Client: A tyrosine on my target, the R-phycoerythrin beta chain, sits among hydrophobic side chains from my three-helix minibinder. How does the interface around it respond to changes?

The target sequence: MLDAFSRVISNADAKAAYVGGSDLQALRTFISDGNKRLDAVNYIVSNSSCIVSDAISGMICENPGLITPGGNCYTNRRMAACLRDGEIILRYISYALLAGDSSVLEDRCLNGLKETYIALGVPTNSTVRAVSIMKAAVGAFISNTASQRKGEVIEGDCSALAAEIASYCDRISAAVS

The starting binder: NADERADALIEAFEDIPLSDFSPKERRIFRFLTYIYYKFPDRPLSDEEIRRLAQEFIEIADDN

The two are predicted to dock like this:
């Protein structure tokens, strides 16, 4: 299942039913949030390097051993891998957000991630902290975009979109814990 | 226009992970992005939503 439309339509097909009732309302809600969703995706795509750099810096600030000999970000090669992993994770958050469904994140990014990190000796608590910082940055954008973009207001309740983004970040944290 | 912005966003994703998506999955992402641009500012009628669901079925089930 790739996306929110496929999920709703597959559900109606399983019931041999015309799309109606709660399925119709689910699609209406999904479409009506589309501009907020796209703004969040554009923010992530446009700012990915800054978001990741800030998250990795915050992670290192809390665990400086990461950049000492033997640390997971010690050496130019390992630092580049840390930054690349952060960008990959953030990109799959943006795909899940664009799709309105976590399965692209689960199936293509998170599958096997914990096993890989255990094998490489990646400290999972540091990874969870970096994800928490990325979660806060994207959440702050959702909360503050209207005021920062002058005359562009994300109208209505953004709590559902914020909860959706938070759930994707929480799935990443769970996958590496 | 909205279609051009949607295509530009999808192309921005193509450099790395989006290349792993099938042509069908890319059509689905294009459809979703088009909807987000085209219908951001007004409530849709039940009939409009059903028509969009039918368009999606045709895109998703096309060979």
């Amino acid at each position: 299942m790739l996306d929110a439309f496929s999920r709703v339509i597959s559900n109606a097909d399983a019931k041999a039913a015309y799309v109606g009732g709660s399925d119709l309302q689910a699609l209406r809600t999904f479409i009506s949030d589309g501009n907020k969703r796209l703004d969040a995706v554009n923010y992530i795509v446009s700012n990915s390097s800054c978001i990741v750099s800030d998250a990795i810096s915050g992670m290192i600030c809390e665990n400086p051993g990461l950049i000492t000999p033997g640390g997971n970000c010690y050496t130019n090669r390992r630092m580049a891998a840390c930054l690349r992993d952060g960008e990959i994770i953030l990109r799959y958050i943006s795909y899940a957000l664009l799709a309105g469904d976590s399965s692209v994140l689960e199936d293509r990014c998170l599958n096997g991630l914990k096993e890989t990190y255990i094998a490489l000796g990646v400290p999972t608590n540091s990874t969870v902290r970096a994800v928490s910082i990325m979660k806060a940055a994207v959440g702050a954008f959702i909360s503050n975009t209207a005021s920062q973009r002058k005359g562009e207001v994300i109208e209505g309740d953004c709590s559902a979109l914020a909860a959706e983004i938070a759930s994707y970040c929480d799935r990443i944290s769970a996958a590496v814990s | 226009n909205a279609d051009e912005r949607a295509d530009a966003l999808i192309e921005a994703f193509e450099d790395i992970p989006l290349s792993d998506f099938s042509p069908k999955e890319r059509r689905i992402f294009r459809f979703l992005t088009y909807i987000y641009y085209k219908f951001p500012d007004r409530p849709l009628s039940d009939e409009e939503i059903r028509r969009l669901a039918q368009e999606f079925i045709e895109i998703a089930d096309d060979n």

Consultant: That is the target's Tyr95, on a largely helical surface that mixes nonpolar patches with arginines. All structures and changes in binding here are predictions, not measurements. The residues being replaced are always the binder's, and the partners they touch are the target's.

Client: The first trial takes Phe13 to Ile in helix 1 and Pro40 to Arg in a loop. Phe13 rests against Val41, Val45, Ser94, Tyr95 and Leu98, and Pro40 against Asn35.

Consultant: It scores above the start and becomes the current lead. Ile13 keeps only Leu98, while Arg40 still meets Asn35. The contacts don't explain the gain.

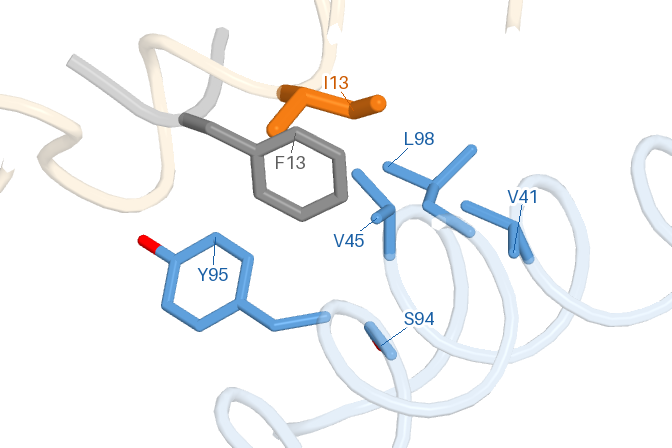
Phe13 to Ile, with the old side chain gray, the new one orange, and target Val41, Val45, Tyr95 and Leu98 blue. Dashes in these pictures mark polar contacts in a single prediction; only those that persist from model to model count as bonds in the text.

Client: What about Ile16 to Lys, Arg40 to Pro and Asp46 to Ile? Ile16 touches Val45 and Arg91, Arg40 touches Asn35, and Asp46 lies against Leu24 and salt-bridges Arg28.

Consultant: This is far less likely to bind, by the model, and has no reliable pose. Lysine may be repelled by Arg91, and isoleucine cannot form the salt bridge.

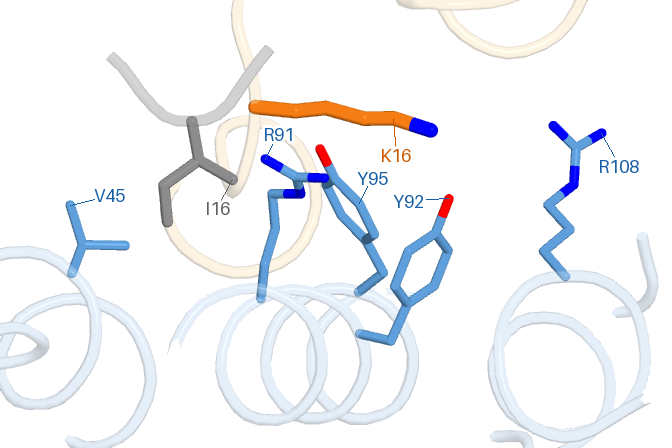
Ile16 to Lys, overlaid on the earlier pose near target Val45 and Arg91.

Client: And Leu18 to Phe, in the first loop, where leucine only grazes Tyr95?

Consultant: It scores about level with the current lead, which stays. The ring settles against Arg91 and Tyr95, but the added contact brings no evident benefit.

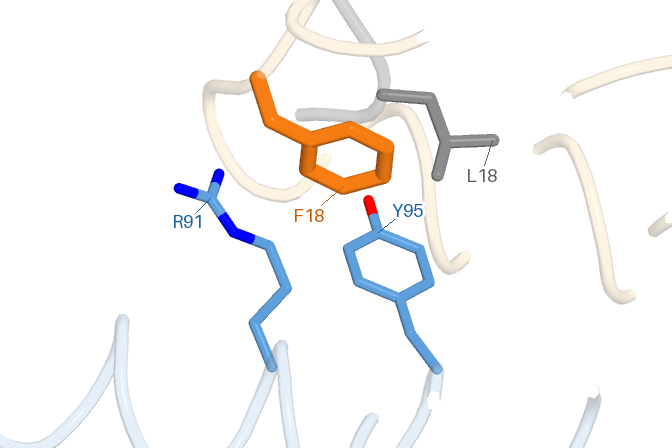
Leu18 to Phe near target Arg91 and Tyr95, with the old binder overlaid on the new pose.

Client: In helix 3, Phe56 touches Asp3, Phe5, Ser6 and Ile9. What does Phe56 to Tyr do?

Consultant: It scores above the current lead and is kept. The ring retains those neighbours and adds a hydrogen bond to Asp3, so the hydroxyl probably supplies a polar link without sacrificing packing.

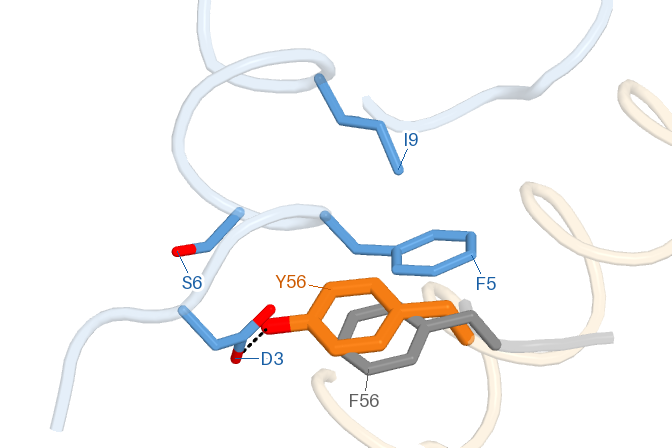
Phe56 to Tyr among target Asp3, Phe5, Ser6 and Ile9.

Client: Next come Tyr36 to Met in helix 2 and Ile49 to Val in helix 3. Tyr36 contacts Phe30, Gly34, Arg37, Leu38 and Leu98, hydrogen-bonding to the Leu98 backbone. Ile49 contacts Leu24, Leu27 and Arg28.

Consultant: The result is more likely to bind, by the model, and both replacements carry forward. Met36 keeps all but Leu98, Val49 keeps the same partners, and binder Ala53 reaches Phe5. Slimmer side chains may let the helices seat better, though neither replacement is isolated.

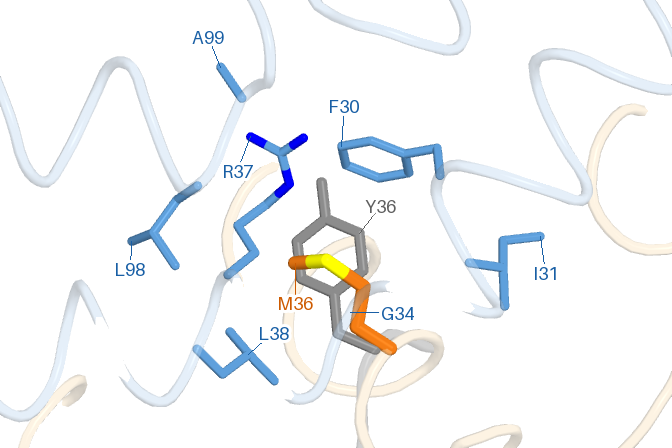
Tyr36 to Met beside target Phe30, Gly34, Arg37, Leu38 and Leu98.

Client: How about Pro17 to Ala with Val49 to Ala? Loop residue Pro17 touches Arg91, and its backbone hydrogen-bonds to Tyr95. Val49 meets Leu24, Leu27 and Arg28.

Consultant: That scores below the current lead. Ala17 has no lasting contact and Ala49 falls short of Leu27, so lost packing at either site could be responsible.

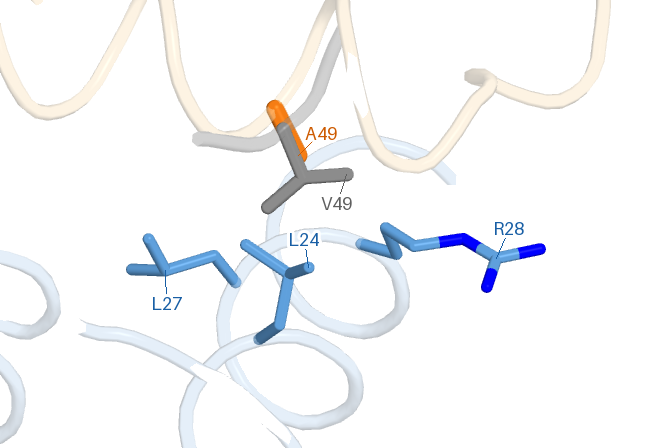
Val49 to Ala beside target Leu24, Leu27 and Arg28.

Client: Another trial puts Val49 to Trp on that same patch, along with Ala2 to Asn. Ala2 has no steady partner.

Consultant: It scores far below the current lead. Asn2 stays unengaged, while Trp49 trades Leu24 for Ile31, and binder Phe39, Arg50 and Ala53 lose packing. The bulky ring plausibly pries its neighbours off the target.

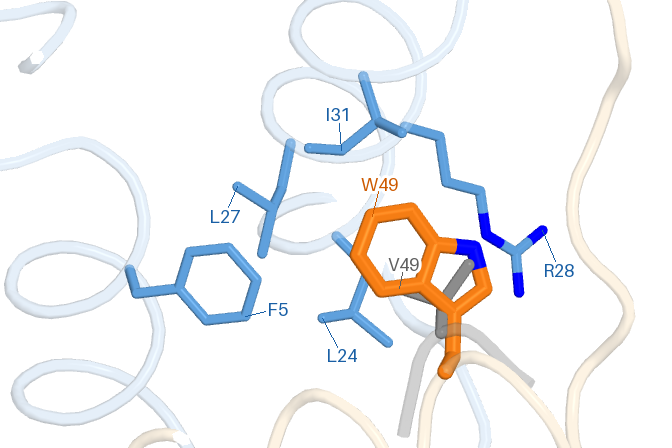
Val49 to Trp among target Leu24, Leu27, Arg28 and Ile31.

Client: What of Asp41 to Asn and Arg50 to Lys? Asp41, in a loop, hydrogen-bonds to Asn35. Arg50 touches Leu24 and hydrogen-bonds to the Val19 backbone.

Consultant: The predicted chance of binding is essentially unchanged, so neither is adopted. Asn41 brushes Glu152 and Lys50 keeps only Leu24. New packing by binder Ile13 and Ile16 may offset the missing hydrogen bonds.

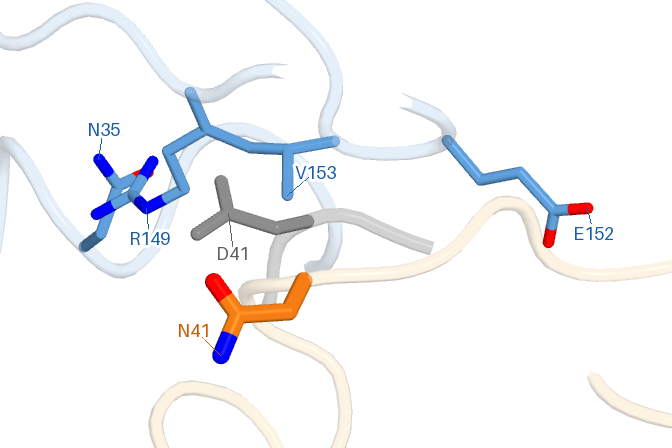
Asp41 to Asn near target Asn35 and Glu152.

Client: Now Arg5 to Tyr, Leu18 to Pro and Phe21 to Val. Arg5, in helix 1, skims Asp39. In the loop, Leu18 touches Tyr95, and Phe21 touches Tyr95, Val104 and Arg108.

Consultant: Together they score above the current lead and replace it. Tyr5 lies on Leu38 and hydrogen-bonds to Asn42, the Pro18 backbone bonds to Arg91, and Val21 keeps Tyr95. Helix 1 also gains packing against Val41 and Val45. Better anchoring of that helix or a stiffer loop could explain it.

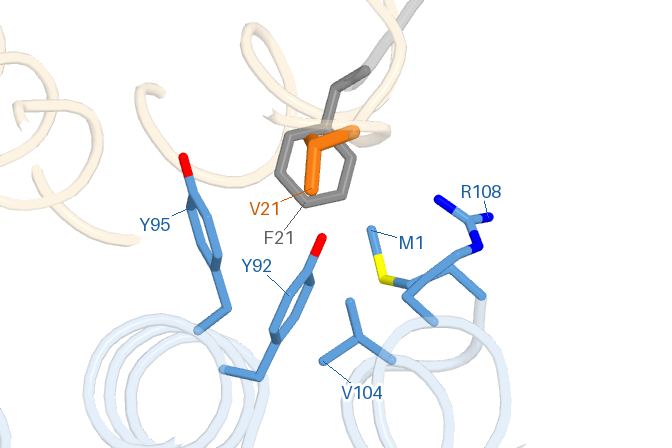
Phe21 to Val near target Tyr95, Val104 and Arg108.

Client: And Met36 to Ile? The methionine now touches Phe30, Gly34, Arg37, Leu38 and Leu98.

Consultant: The two score about the same, and Met36 stays. Isoleucine gives up Arg37 and Leu98, but binder Ile13 picks up Leu98, which may compensate.

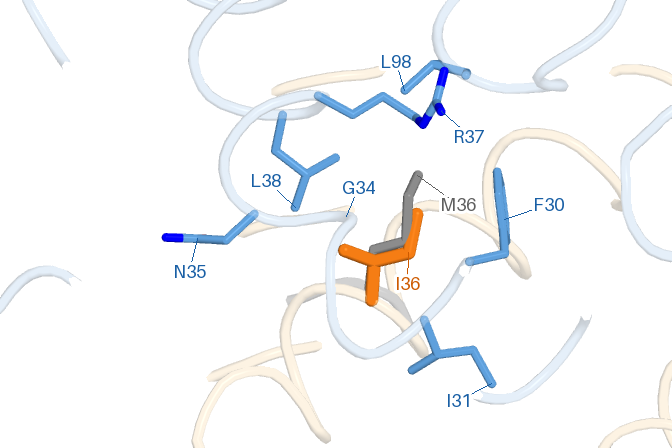
Met36 to Ile beside target Phe30, Gly34, Leu38 and Leu98.

Client: What happens with Ile13 to Ala and Asp46 to Lys? Ile13 contacts Val41, Val45, Ser94 and Tyr95, with a backbone hydrogen bond to Arg91. Asp46 still touches Leu24 and pairs with Arg28.

Consultant: By the model, the variant is far less likely to bind, and no dependable pose emerges. Alanine probably leaves a nonpolar patch uncovered, while lysine would face Arg28 with like charge. Either might suffice.

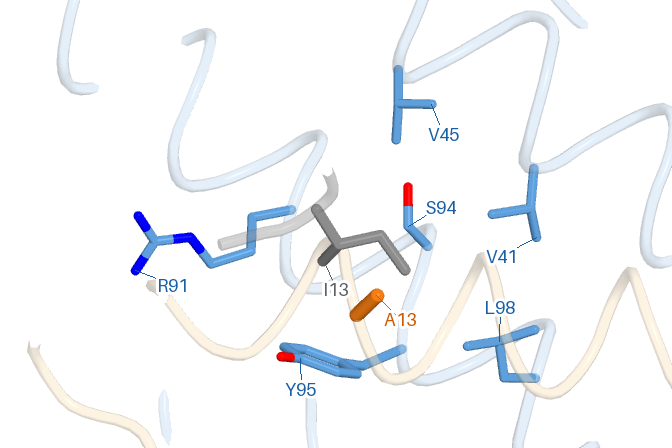
Ile13 to Ala, overlaid on the earlier pose near target Val41, Val45 and Tyr95.

Client: Then Ile16 to Glu and Thr33 to Asp? Ile16 lies against Glu87 and Arg91, its backbone bonding to the latter. Thr33, in helix 2, just reaches Leu38 and Leu98.

Consultant: This scores far below the current lead and cannot be placed with confidence. Glutamate may be repelled by Glu87, and aspartate would likely pay to shed water beside the leucines.

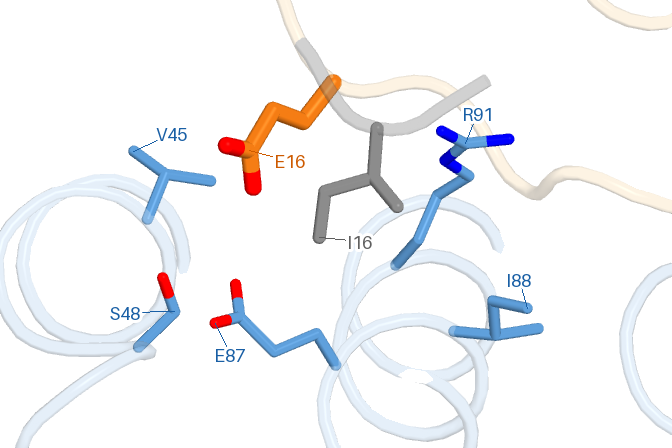
Ile16 to Glu, overlaid on the earlier pose near target Glu87 and Arg91.

Client: Consider Glu14 to Leu, Met36 to Arg and Val49 to Asn. Glu14 touches and hydrogen-bonds to Tyr95, Met36 occupies the patch around Phe30 and Leu38, and Val49 meets Leu24, Leu27 and Arg28.

Consultant: That design is far less likely to bind, by the model, with no trustworthy pose. Leucine's side chain cannot hydrogen-bond, and the other replacements bring polar groups to greasy surfaces, including a positive charge near target Arg37. Any of these could contribute.

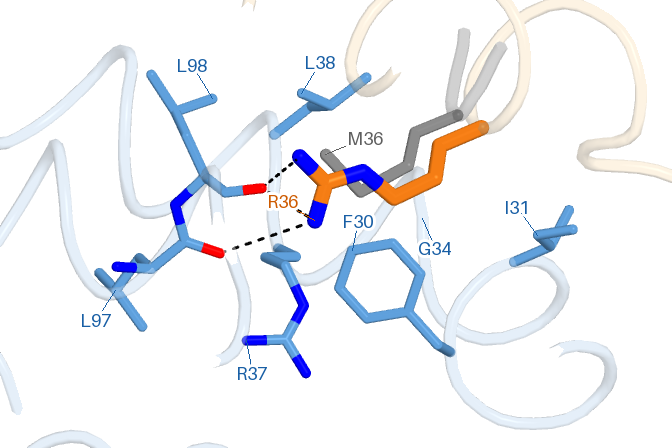
Met36 to Arg beside target Phe30, Arg37 and Leu38.

Client: What about Leu32 to Ile, in helix 2, where leucine contacts Asp3 and Phe5?

Consultant: It scores above the current lead and carries forward. Ile32 keeps both and adds Phe30. Binder Phe29 gains Ala99 and binder Phe31 gains Phe5, though some packing elsewhere is lost. With size unchanged, the branching probably fits these aromatic rings better.

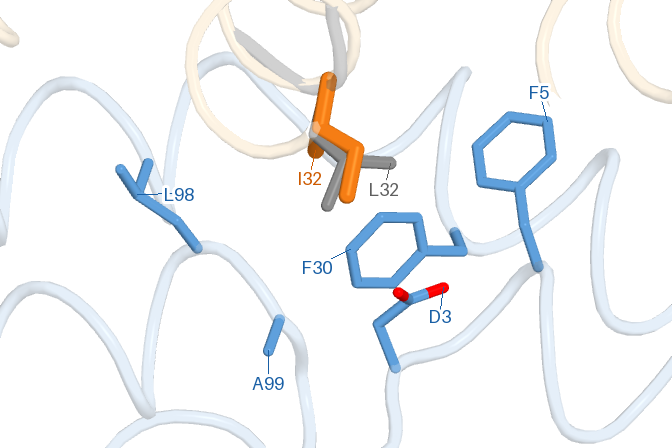
Leu32 to Ile beside target Asp3, Phe5 and Phe30.

Client: Next are Ser19 to Gly, Val21 to Leu and Thr33 to Ala. Ser19 lightly brushes Arg91 and Tyr92, Val21 touches Tyr95, and Thr33 now rests on Leu38.

Consultant: The combination scores below the current lead. Gly19 skims Arg91 and Tyr95, Leu21 keeps Tyr95, and Ala33 scarcely reaches Leu38. That looser packing may matter, as may the loss of binder Ile13's backbone bond to Arg91.

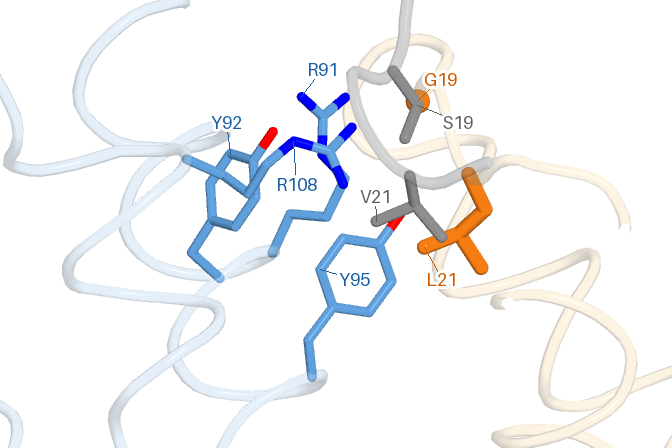
Val21 to Leu and Ser19 to Gly near target Arg91, Tyr92 and Tyr95.

Client: And Pro17 to Ala, Ser19 to Gly and Leu44 to Ile, all in loops? The Pro17 backbone bonds to Arg84, and Ser19 brushes Arg91 and Tyr92. Leu44 touches Ile31, its backbone bonding to Arg28.

Consultant: This is more likely to bind, by the model, and becomes the current lead. Ala17 nestles against Glu87 and Ile88, the Ala17 and Gly19 backbones hydrogen-bond to Arg91, and binder Glu14 salt-bridges that arginine. Ile44 keeps only Ile31. A more flexible loop may wrap Arg91 better, but Ala17 and Gly19 each also appear in a losing trial, so any benefit may depend on context.

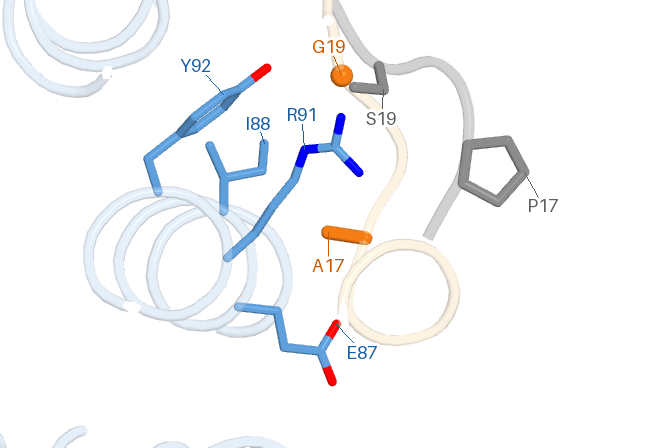
Pro17 to Ala and Ser19 to Gly near target Glu87, Ile88 and Arg91, with the old binder overlaid on the new pose.

Client: How do Ile10 to Tyr, Arg40 to Tyr and Ile57 to Lys fare? Ile10 grazes Tyr95 and Leu98, Arg40 grazes Asn35, and Ile57 sits against Ile9.

Consultant: They score far below the current lead. Tyr10 hardly meets Tyr95, Tyr40 hydrogen-bonds to Asn35 and Asp39, and Lys57 salt-bridges Asp13. These polar gains apparently cannot make up for lost packing on target Ile9 and Leu98 and the broken salt bridge to Arg91.

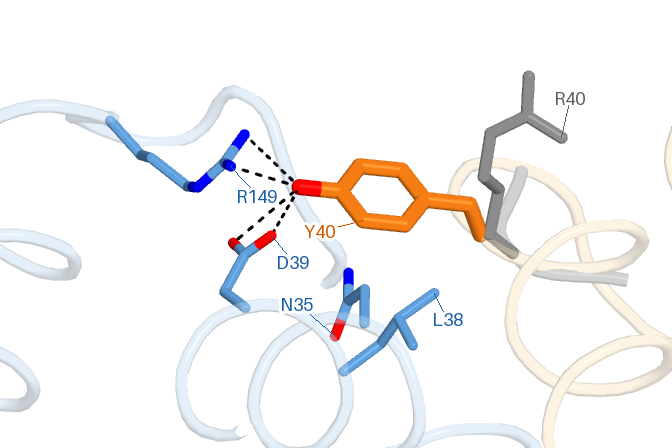
Arg40 to Tyr near target Asn35 and Asp39.

Client: What about Leu9 to His, Gly19 to Tyr and Arg40 to Thr? Leu9 contacts Val41 and Asn42, the Gly19 backbone bonds to Arg91, and Arg40 skims Asn35.

Consultant: By the model, this is far less likely to bind, and its pose is uncertain. Histidine may be too polar for Val41, or tyrosine may distort the loop at Arg91.

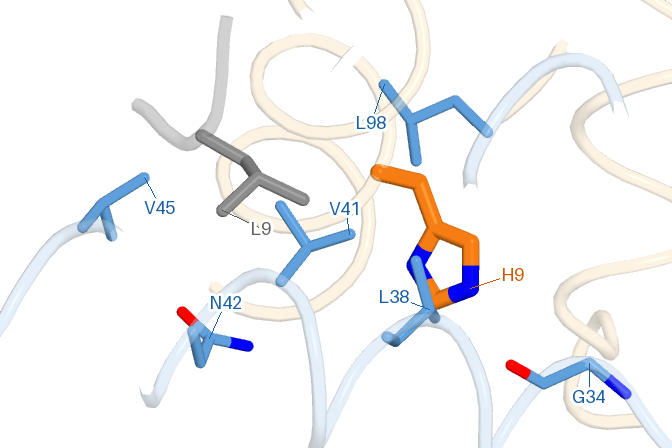
Leu9 to His, overlaid on the earlier pose near target Val41 and Asn42.

Client: Which design is best overall?

Consultant: The one completed by Pro17 to Ala, Ser19 to Gly and Leu44 to Ile. It scores far above the start, with a confidently predicted interface.

Its sequence: NADEYADALIEAIEDIAPGDVSPKERRIFRFITYIMYKFRDRPISDEEVRRLAQEYIEIADDN

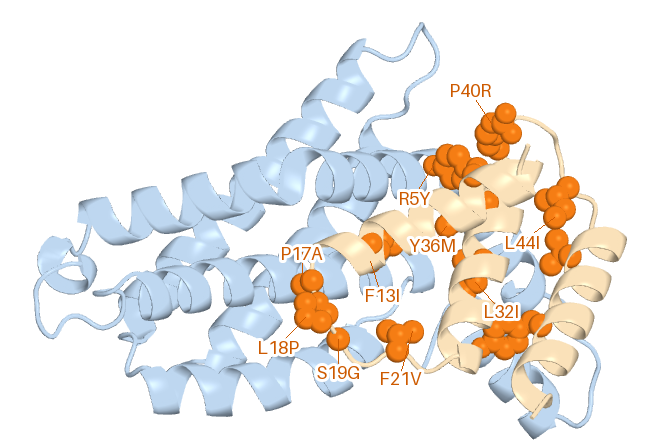
The final complex, with the target pale blue, the binder pale orange, and side chains that differ from the start as orange spheres.

Client: So what does this target want from a binder?

Consultant: The predictions favor moderately sized nonpolar side chains at the core. Binder Leu9, Ile13 and Ile16 cover the target's Val41 and Val45 patch, binder Ile32 and Met36 meet target Phe30, and binder Val49 fits against target Leu24 and Leu27.

Around that core, they favor tyrosines at binder positions 5 and 56, which both pack and hydrogen-bond. Binder Glu14, Glu25 and Asp46 supply acids for target Arg91, Arg108 and Arg28, respectively, while small residues at binder positions 17 and 19 offer their backbone to Arg91. Only the gains from binder Tyr56 and Ile32 are isolated by single replacements.

The losing trials all combine replacements, so their warnings are less certain. On the binder, the predictions argue against charged or polar groups at positions 9, 16, 36 and 49, alanine at 13 or 49, bulky rings at 19 or 49, removing the acid at 46, and giving up nonpolar packing for polar contacts at the rim.